The binder covers a patch on an MPN domain-containing protein from Halobacteria, made up of a helix bearing leucines and acidic side chains and a neighbouring loop and strand with aromatic rings. The binder itself is a helical minibinder of 89 residues.

Target sequence: MTVELPAPVREDLVEHAREGAPEEVVGVLAGSHGEDRSTVERSLRADNAAETPGTRYEIAPAEELALLERVDEAGLDVVGFYHSHPRGPLEPSEVDARRAAWPGYSYLIVSLAEVPPAVGSWRWTGETFREEVVRDR

Starting binder: SVEELQDKARRAIELAQRIAKKDPRFGEYRKALAEAKRLAEGGDYAGAKVVIEDTIDNVKRGFPGKDIMLLLIALELAAAGLKELEAMQ

This is the structural model for those sequences.
């Protein structure tokens, strides 16, 4: 399973993560979504509505709907979601697993704990995260 | 507020309707979506929820696990909103 993440989009994700630190940032990834291969065309930033945004992320339902409406208007599909770990490792946490709502979608994590910042992707199966290869294209 | 929840449920159903209208693969779901909208507008959130949940099941059977689609996200948001509205009655 691979996610193609063009450099401009990856740079936008890293910039968002840096601007939001030390709080986690969150957003939606739009493009073409497939079982074995996805291509991200753009990211849509969301506000982090979590009660504890330093260690958690959440998109409010009203904003999530508005973002999905924007993806539909652009003629794109949802690839998945992203959030940042300002201090945490490049891997999903137990909290991330408990809060993942959308089986079959990709969850990208931007870690600022690494130099340079790193991006990883996981596909949520409904029970576990399966790592995906992120390709710079 | 109840008004905000009503607005969210309506918009989620309308998003599903637009997706089904523009994609020939989903034409068969348009009747159910129209019914769910009528039920929700009439305040029958439980009835609307059942119709949306049945539609989710039908879509999953017609497009087994290989293609996760914006239509399913819209339907799940609609069901969640209707569930909240039902709980407030």
């Amino acid at each position: 399973m691979t996610v193609e993440l063009p450099a401009p989009v990856r740079e936008d994700l890293v910039e968002h993560a840096r601007e939001g630190a030390p709080e986690e940032v969150v957003g939606v990834l739009a493009g073409s979504h497939g079982e074995d291969r996805s291509t991200v065309e753009r990211s849509l930033r969301a506000d982090n509505a979590a009660e504890t945004p330093g260690t958690r992320y959440e998109i409010a339902p009203a904003e999530e709907l508005a973002l999905l409406e924007r993806v539909d208007e652009a003629g794109l599909d949802v690839v998945g979601f992203y959030h940042s770990h300002p201090r945490g490792p490049l891997e999903p946490s137990e909290v991330d697993a408990r809060r993942a709502a959308w089986p079959g979608y990709s969850y990208l994590i931007v870690s600022l704990a690494e130099v340079p910042p790193a991006v990883g992707s996981w596909r949520w199966t409904g029970e576990t995260f399966r790592e995906e290869v992120v390709r710079d294209r | 507020s109840v008004e905000e929840l009503q607005d969210k449920a309506r918009r989620a159903i309308e998003l599903a309707q637009r997706i089904a209208k523009k994609d020939p693969r989903f034409g068969e779901y348009r009747k159910a979506l129209a019914e769910a909208k009528r039920l929700a507008e009439g305040g029958d959130y439980a009835g609307a929820k059942v119709v949306i949940e049945d539609t989710i099941d039908n879509v999953k059977r017609g497009f087994p696990g290989k293609d996760i689609m914006l239509l399913l996200i819209a339907l799940e948001l609609a069901a969640a909103g209707l569930k909240e509205l039902e709980a407030m009655q």

At the outset, the binder's first helix lies along target Ala62, Leu65, Leu68, Glu69 and Asp72, while its fourth helix reaches both leucines and target Trp102 and Tyr105. Each round makes one or two swaps in the template, the best binder so far. Every structure and effect here is computed, and none is confirmed by experiment.

Once Arg18Lys is in the sequence, predicted affinity is far lower. Binder Arg18, on the first helix, forms a salt bridge with target Asp72. Lysine keeps the charge, so arginine's longer reach or forked tip may matter, although the variant cannot be placed reliably on the target.

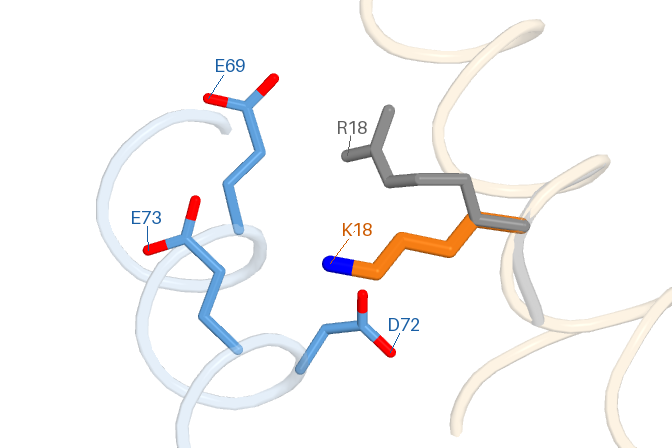
Arg18Lys laid onto the template's pose near target Glu69, Asp72 and Glu73, with the old side chain gray, the new one orange and target residues blue. Dashes in these pictures mark polar contacts in a single prediction; only those that persist from model to model count as bonds in the text.

Let's talk about Arg18Glu. It badly hurts predicted binding. The modelled pose is uncertain, but an acid replacing the partner of target Asp72 would be expected to turn attraction into repulsion.

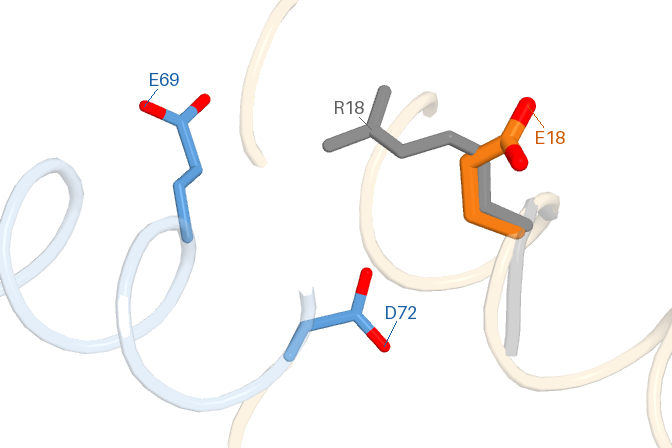
Arg18Glu laid onto the template's pose, beside target Glu69 and Asp72.

Benchmarked against the template, the variant with Arg11Leu and Lys66Ala ranks far lower for predicted binding. Binder Arg11 rests on target Leu65 and pairs with target Glu69, while Lys66, in a binder loop, touches target Glu35. Leucine cannot make the salt bridge, but with two swaps and no dependable pose, the blame cannot be divided.

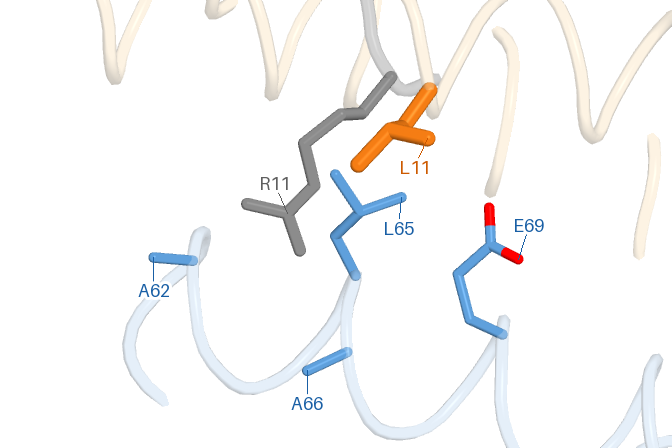
Arg11Leu with target Ala62, Leu65, Ala66 and Glu69.

When Arg11Asn is introduced into the template, predicted binding declines sharply. No trustworthy pose emerges. Being short and neutral, asparagine probably replaces neither arginine's stem against target Leu65 nor its charge beside target Glu69.

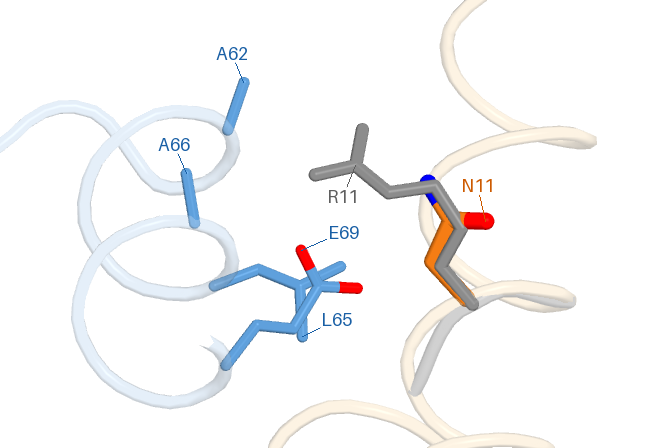
Arg11Asn overlaid on the template's pose, near target Leu65 and Glu69.

Once Arg11His and Leu77Val are in the sequence, affinity is predicted to be lower. Both original residues touch target Leu65, with binder Leu77 reaching from the fourth helix. Histidine is mostly uncharged and valine is shorter than leucine, so the salt bridge and the packing could both suffer, though the variant's placement is unclear.

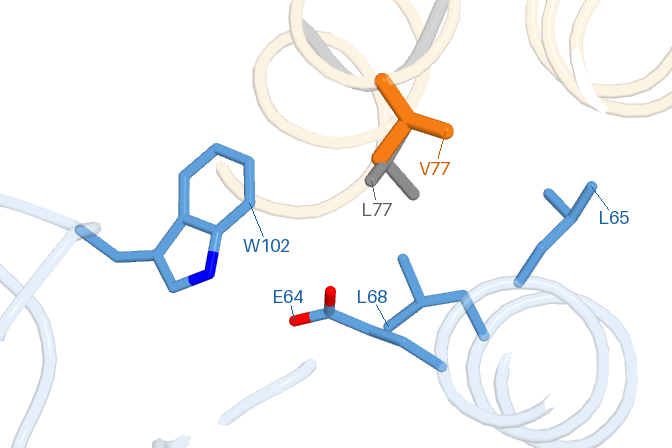
Leu77Val laid onto the template's pose, among target Glu64, Leu65, Leu68 and Trp102.

Let's talk about Ala12Ser with Leu15Gly. The pair greatly weakens predicted binding. Binder Ala12 sits against target Leu65, and binder Leu15 spans target Leu68, Glu69 and Asp72. Serine brings a hydroxyl to a greasy contact, while glycine removes a side chain and tends to loosen helices. Either could contribute, and the pose is too doubtful to say more.

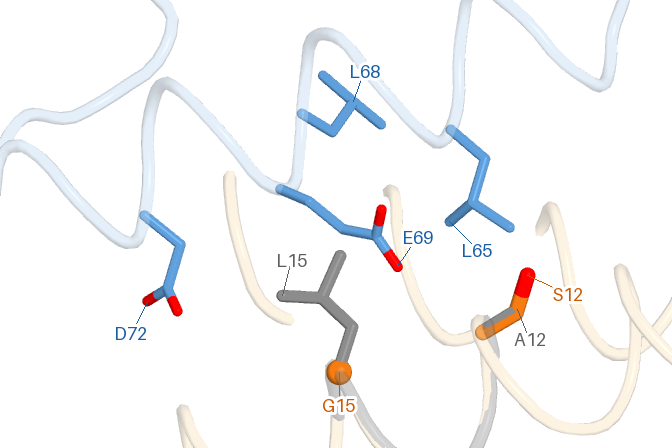
Leu15Gly and Ala12Ser overlaid on the template's pose, facing target Leu65, Leu68, Glu69 and Asp72.

Set against the template, Arg18Pro ranks far lower in computed binding. Its placement is unresolved, but proline cannot pair with target Asp72 and may also kink the first helix. The large losses with lysine and glutamate suggest that removing arginine is damaging enough without a kink.

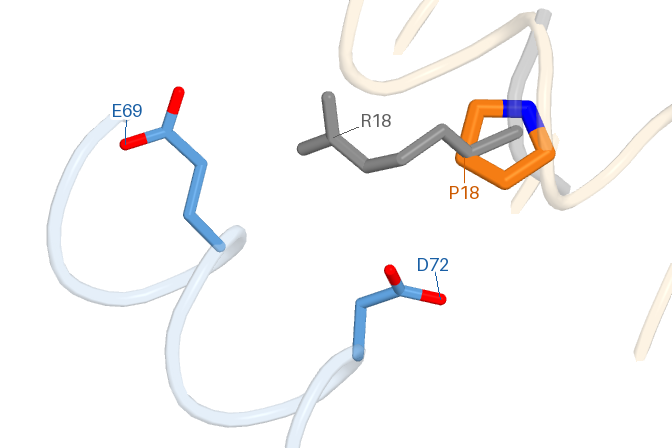
Arg18Pro laid onto the template's pose, near target Glu69 and Asp72.

When Lys66Arg and Ile68Asn enter the template, predicted binding declines. In the binder's loop, Arg66 trades target Glu35 for target His33, touching it and hydrogen bonding to its backbone. Binder Asn68 gives up the isoleucine's contacts with target Gly104 and Tyr105. The first helix also loses contacts, including the hydrogen bond from Lys22 to the backbone of target Asp72, and these losses seem to outweigh the new bond.

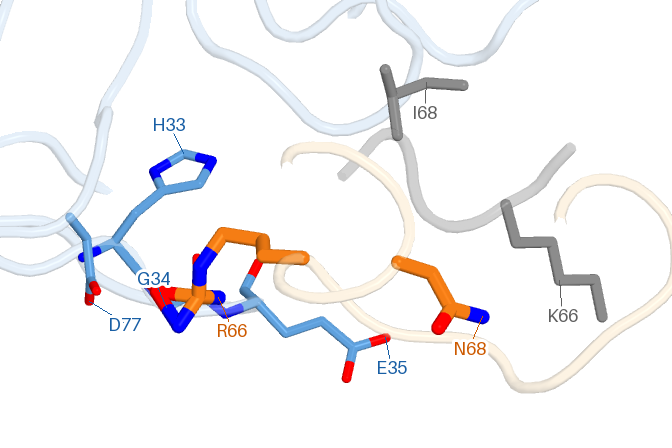
Lys66Arg and Ile68Asn near target His33, Gly34, Glu35 and Asp77, with the old binder laid onto the new pose.

Once Arg11Asp is in the sequence, expected affinity is much lower. Aspartate would bring a negative charge near target Glu69 and offer little to target Leu65. That is an inference from chemistry, since the modelled arrangement is unreliable.

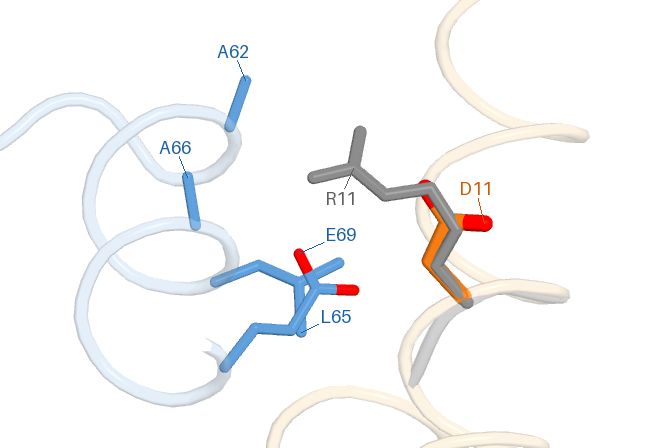
Arg11Asp overlaid on the template's pose, near target Leu65 and Glu69.

Let's consider Leu15Tyr with Ile68Ala. Together they severely hurt predicted binding and leave the pose in doubt. Tyrosine may be too bulky for leucine's place against the target helix, and alanine has less surface to offer target Gly104 and Tyr105. Neither swap is tested alone.

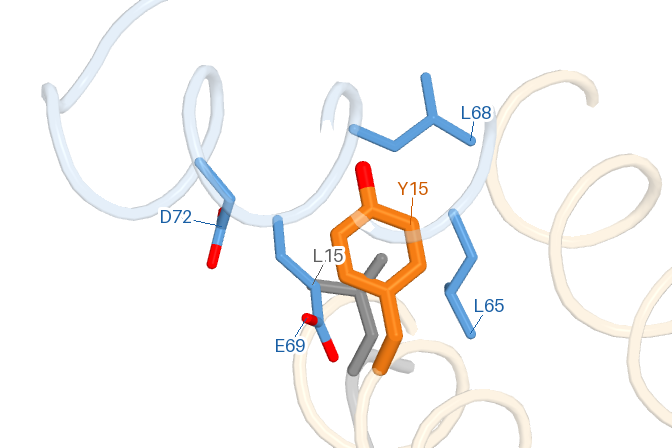
Leu15Tyr with target Leu65, Leu68, Glu69 and Asp72.

Benchmarked against the template, which is still the starting design, Lys8Phe ranks far higher for predicted binding. On the binder's first helix, Lys8 touches only target Ala62, whereas Phe8 lies against target Pro61, Ala62 and Leu65. These form a nonpolar patch, which a broad ring probably shields from water better than a flexible, charged chain does. This variant becomes the template.

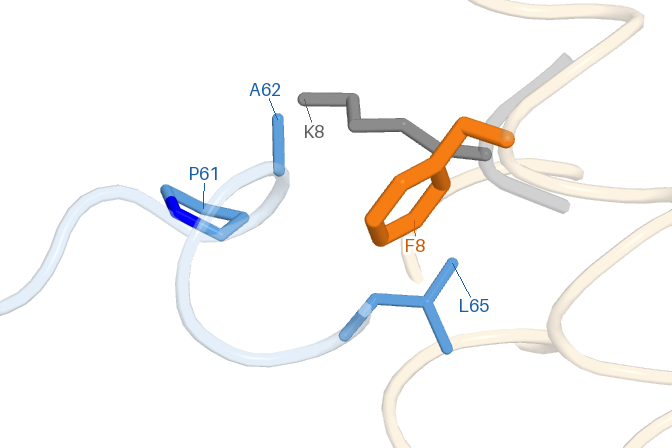
Lys8Phe with target Pro61, Ala62 and Leu65.

When Lys66Glu and Ile73Thr are introduced, predicted binding improves. On the binder's fourth helix, Thr73 keeps isoleucine's contacts with target Leu68 and Trp102, lets go of target Tyr105 and adds a hydrogen bond to the tryptophan. Binder Lys66 only grazes target Glu35 in the template, and its replacement finds no lasting partner.

Elsewhere, binder Met69 gains contact with target Trp102 as binder Glu76 loses it, and binder Leu77 reaches target Pro61. Threonine's mix of methyl and hydroxyl plausibly suits a ring that is greasy yet carries a polar NH, but its share of the gain is not isolated. Both swaps are carried forward.

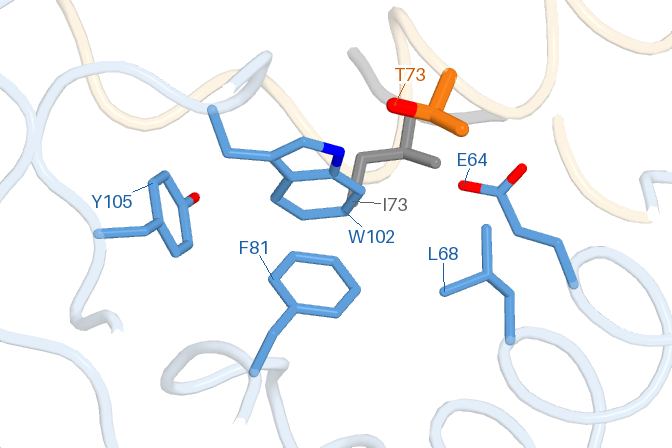
Ile73Thr among target Glu64, Leu68, Phe81, Trp102 and Tyr105.

Once Arg11Met and Leu77Asn are in the sequence, predicted affinity is far lower. Binder Met11 touches target Leu65 and Ala66 but loses the salt bridge to target Glu69, which binder Arg18 picks up. Binder Asn77 merely brushes target Pro61 and Glu64, where leucine nestles against target Pro61 and Leu65. The hydrogen bond from binder Thr73 also disappears. The substitute salt bridge apparently cannot cover these losses.

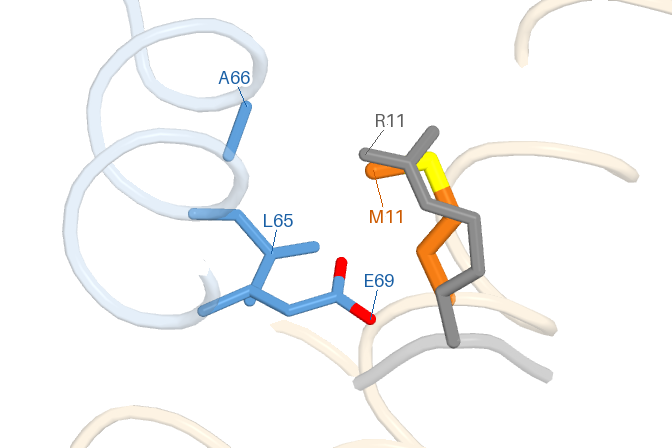
Arg11Met with target Leu65, Ala66 and Glu69.

Let's talk about Ile19Asn. It leaves predicted binding about the same. Binder Ile19, on the first helix, only skims target Asp72, and asparagine makes no consistent contact, which fits a position at the rim. Binder Leu15 and Leu70 lose touch with target Glu69 and Leu68 respectively, at little apparent cost. The template keeps isoleucine.

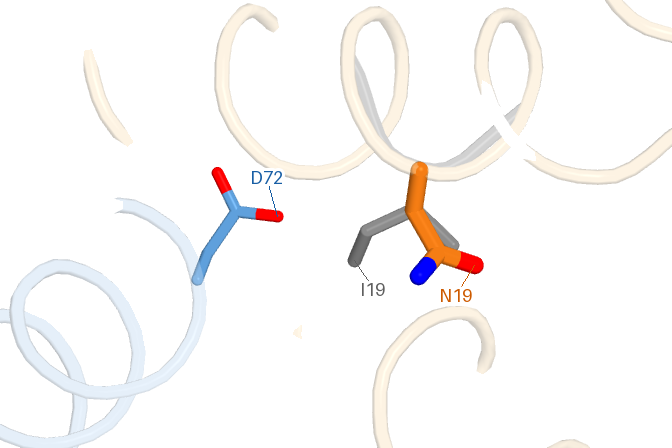
Ile19Asn beside target Asp72.

Compared with the template, the variant with Ala12Ile and Met69Tyr ranks lower for modelled binding. Binder Ile12 still meets target Leu65. At the start of the binder's fourth helix, Met69 lies against target Trp102, Pro103 and Tyr105. Tyrosine leaves the tryptophan, adds target His33, Val78 and Gly104, and forms backbone-mediated hydrogen bonds with target Asp77 and Pro103.

The whole binder shifts, gaining contacts through its Lys60 and Asp67 but losing the Arg18 salt bridge to target Asp72 and the Thr73 hydrogen bond to target Trp102. Either larger side chain could drive the shift, and the new contacts seem worth less than those displaced.

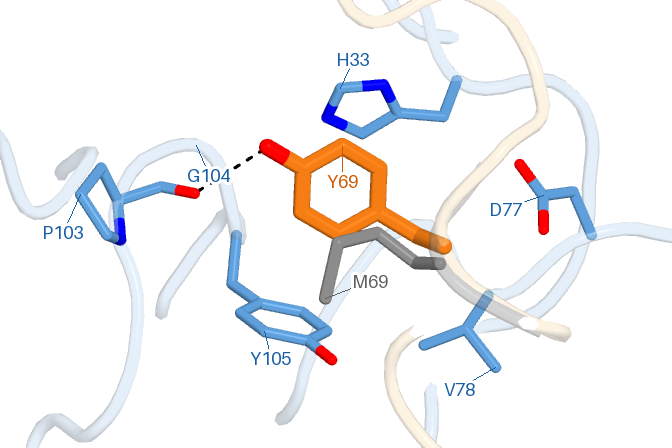
Met69Tyr near target His33, Asp77, Val78, Pro103, Gly104 and Tyr105, with the old binder laid onto the new pose.

When Leu70Pro is introduced into the template, predicted binding improves. Binder Leu70 touches target Leu68, whereas proline leans on target Trp102. The position lies in the first turn of the fourth helix, where proline is often well tolerated, so its ring may steady the backbone while fitting against the tryptophan. The swap is kept.

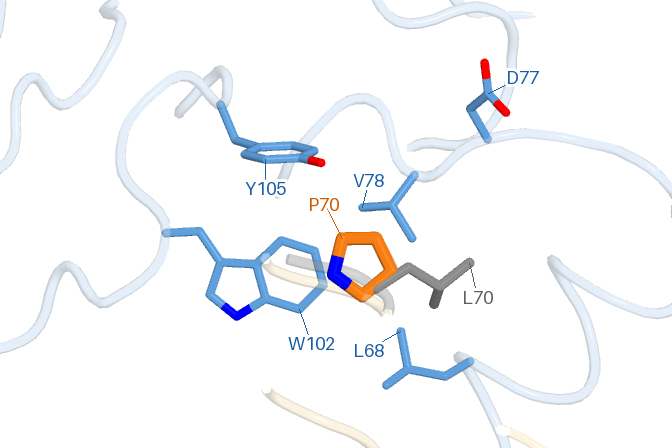
Leu70Pro with target Leu68, Asp77, Val78, Trp102 and Tyr105.

The best design overall carries Lys8Phe, Lys66Glu, Leu70Pro and Ile73Thr. It ranks far above the start for predicted binding, and its interface is modelled with confidence.

Final binder: SVEELQDFARRAIELAQRIAKKDPRFGEYRKALAEAKRLAEGGDYAGAKVVIEDTIDNVKRGFPGEDIMPLLTALELAAAGLKELEAMQ

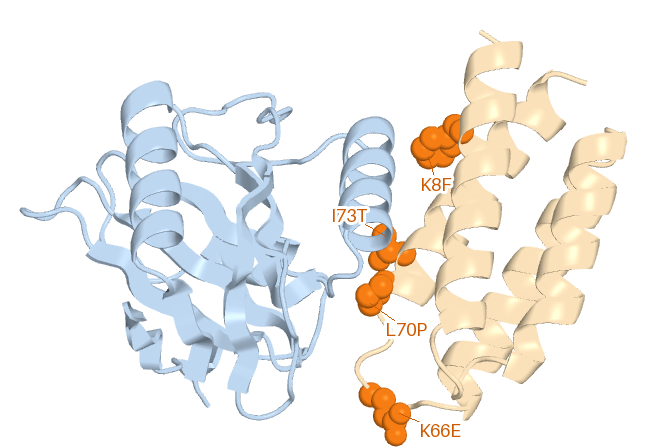
The whole final complex, with the target pale blue, the binder pale orange and side chains that differ from the start as orange spheres.

The predictions favor a binder that meets the target helix with both charge and nonpolar surface. Arginines at binder positions 11 and 18 pair with target Glu69 and Asp72, supported by binder Lys22. Binder Phe8 covers target Pro61, Ala62 and Leu65, while binder Ala12, Leu15 and Leu77 fill in around the target's leucines. Around target Trp102, the favored binder residues are a flexible Met69, a compact Pro70 and a hydrogen-bonding Thr73, with binder Asp67 bonding to target His33 from the adjoining loop.

The predictions argue most clearly against replacing either arginine, even with lysine at position 18. More tentatively, because the evidence comes from paired swaps, they discourage changing the size or polarity of binder residues 12, 15 and 77, replacing binder Ile68, or adding bulk that shifts the binder away from its salt bridge to target Asp72 and its hydrogen bond to target Trp102.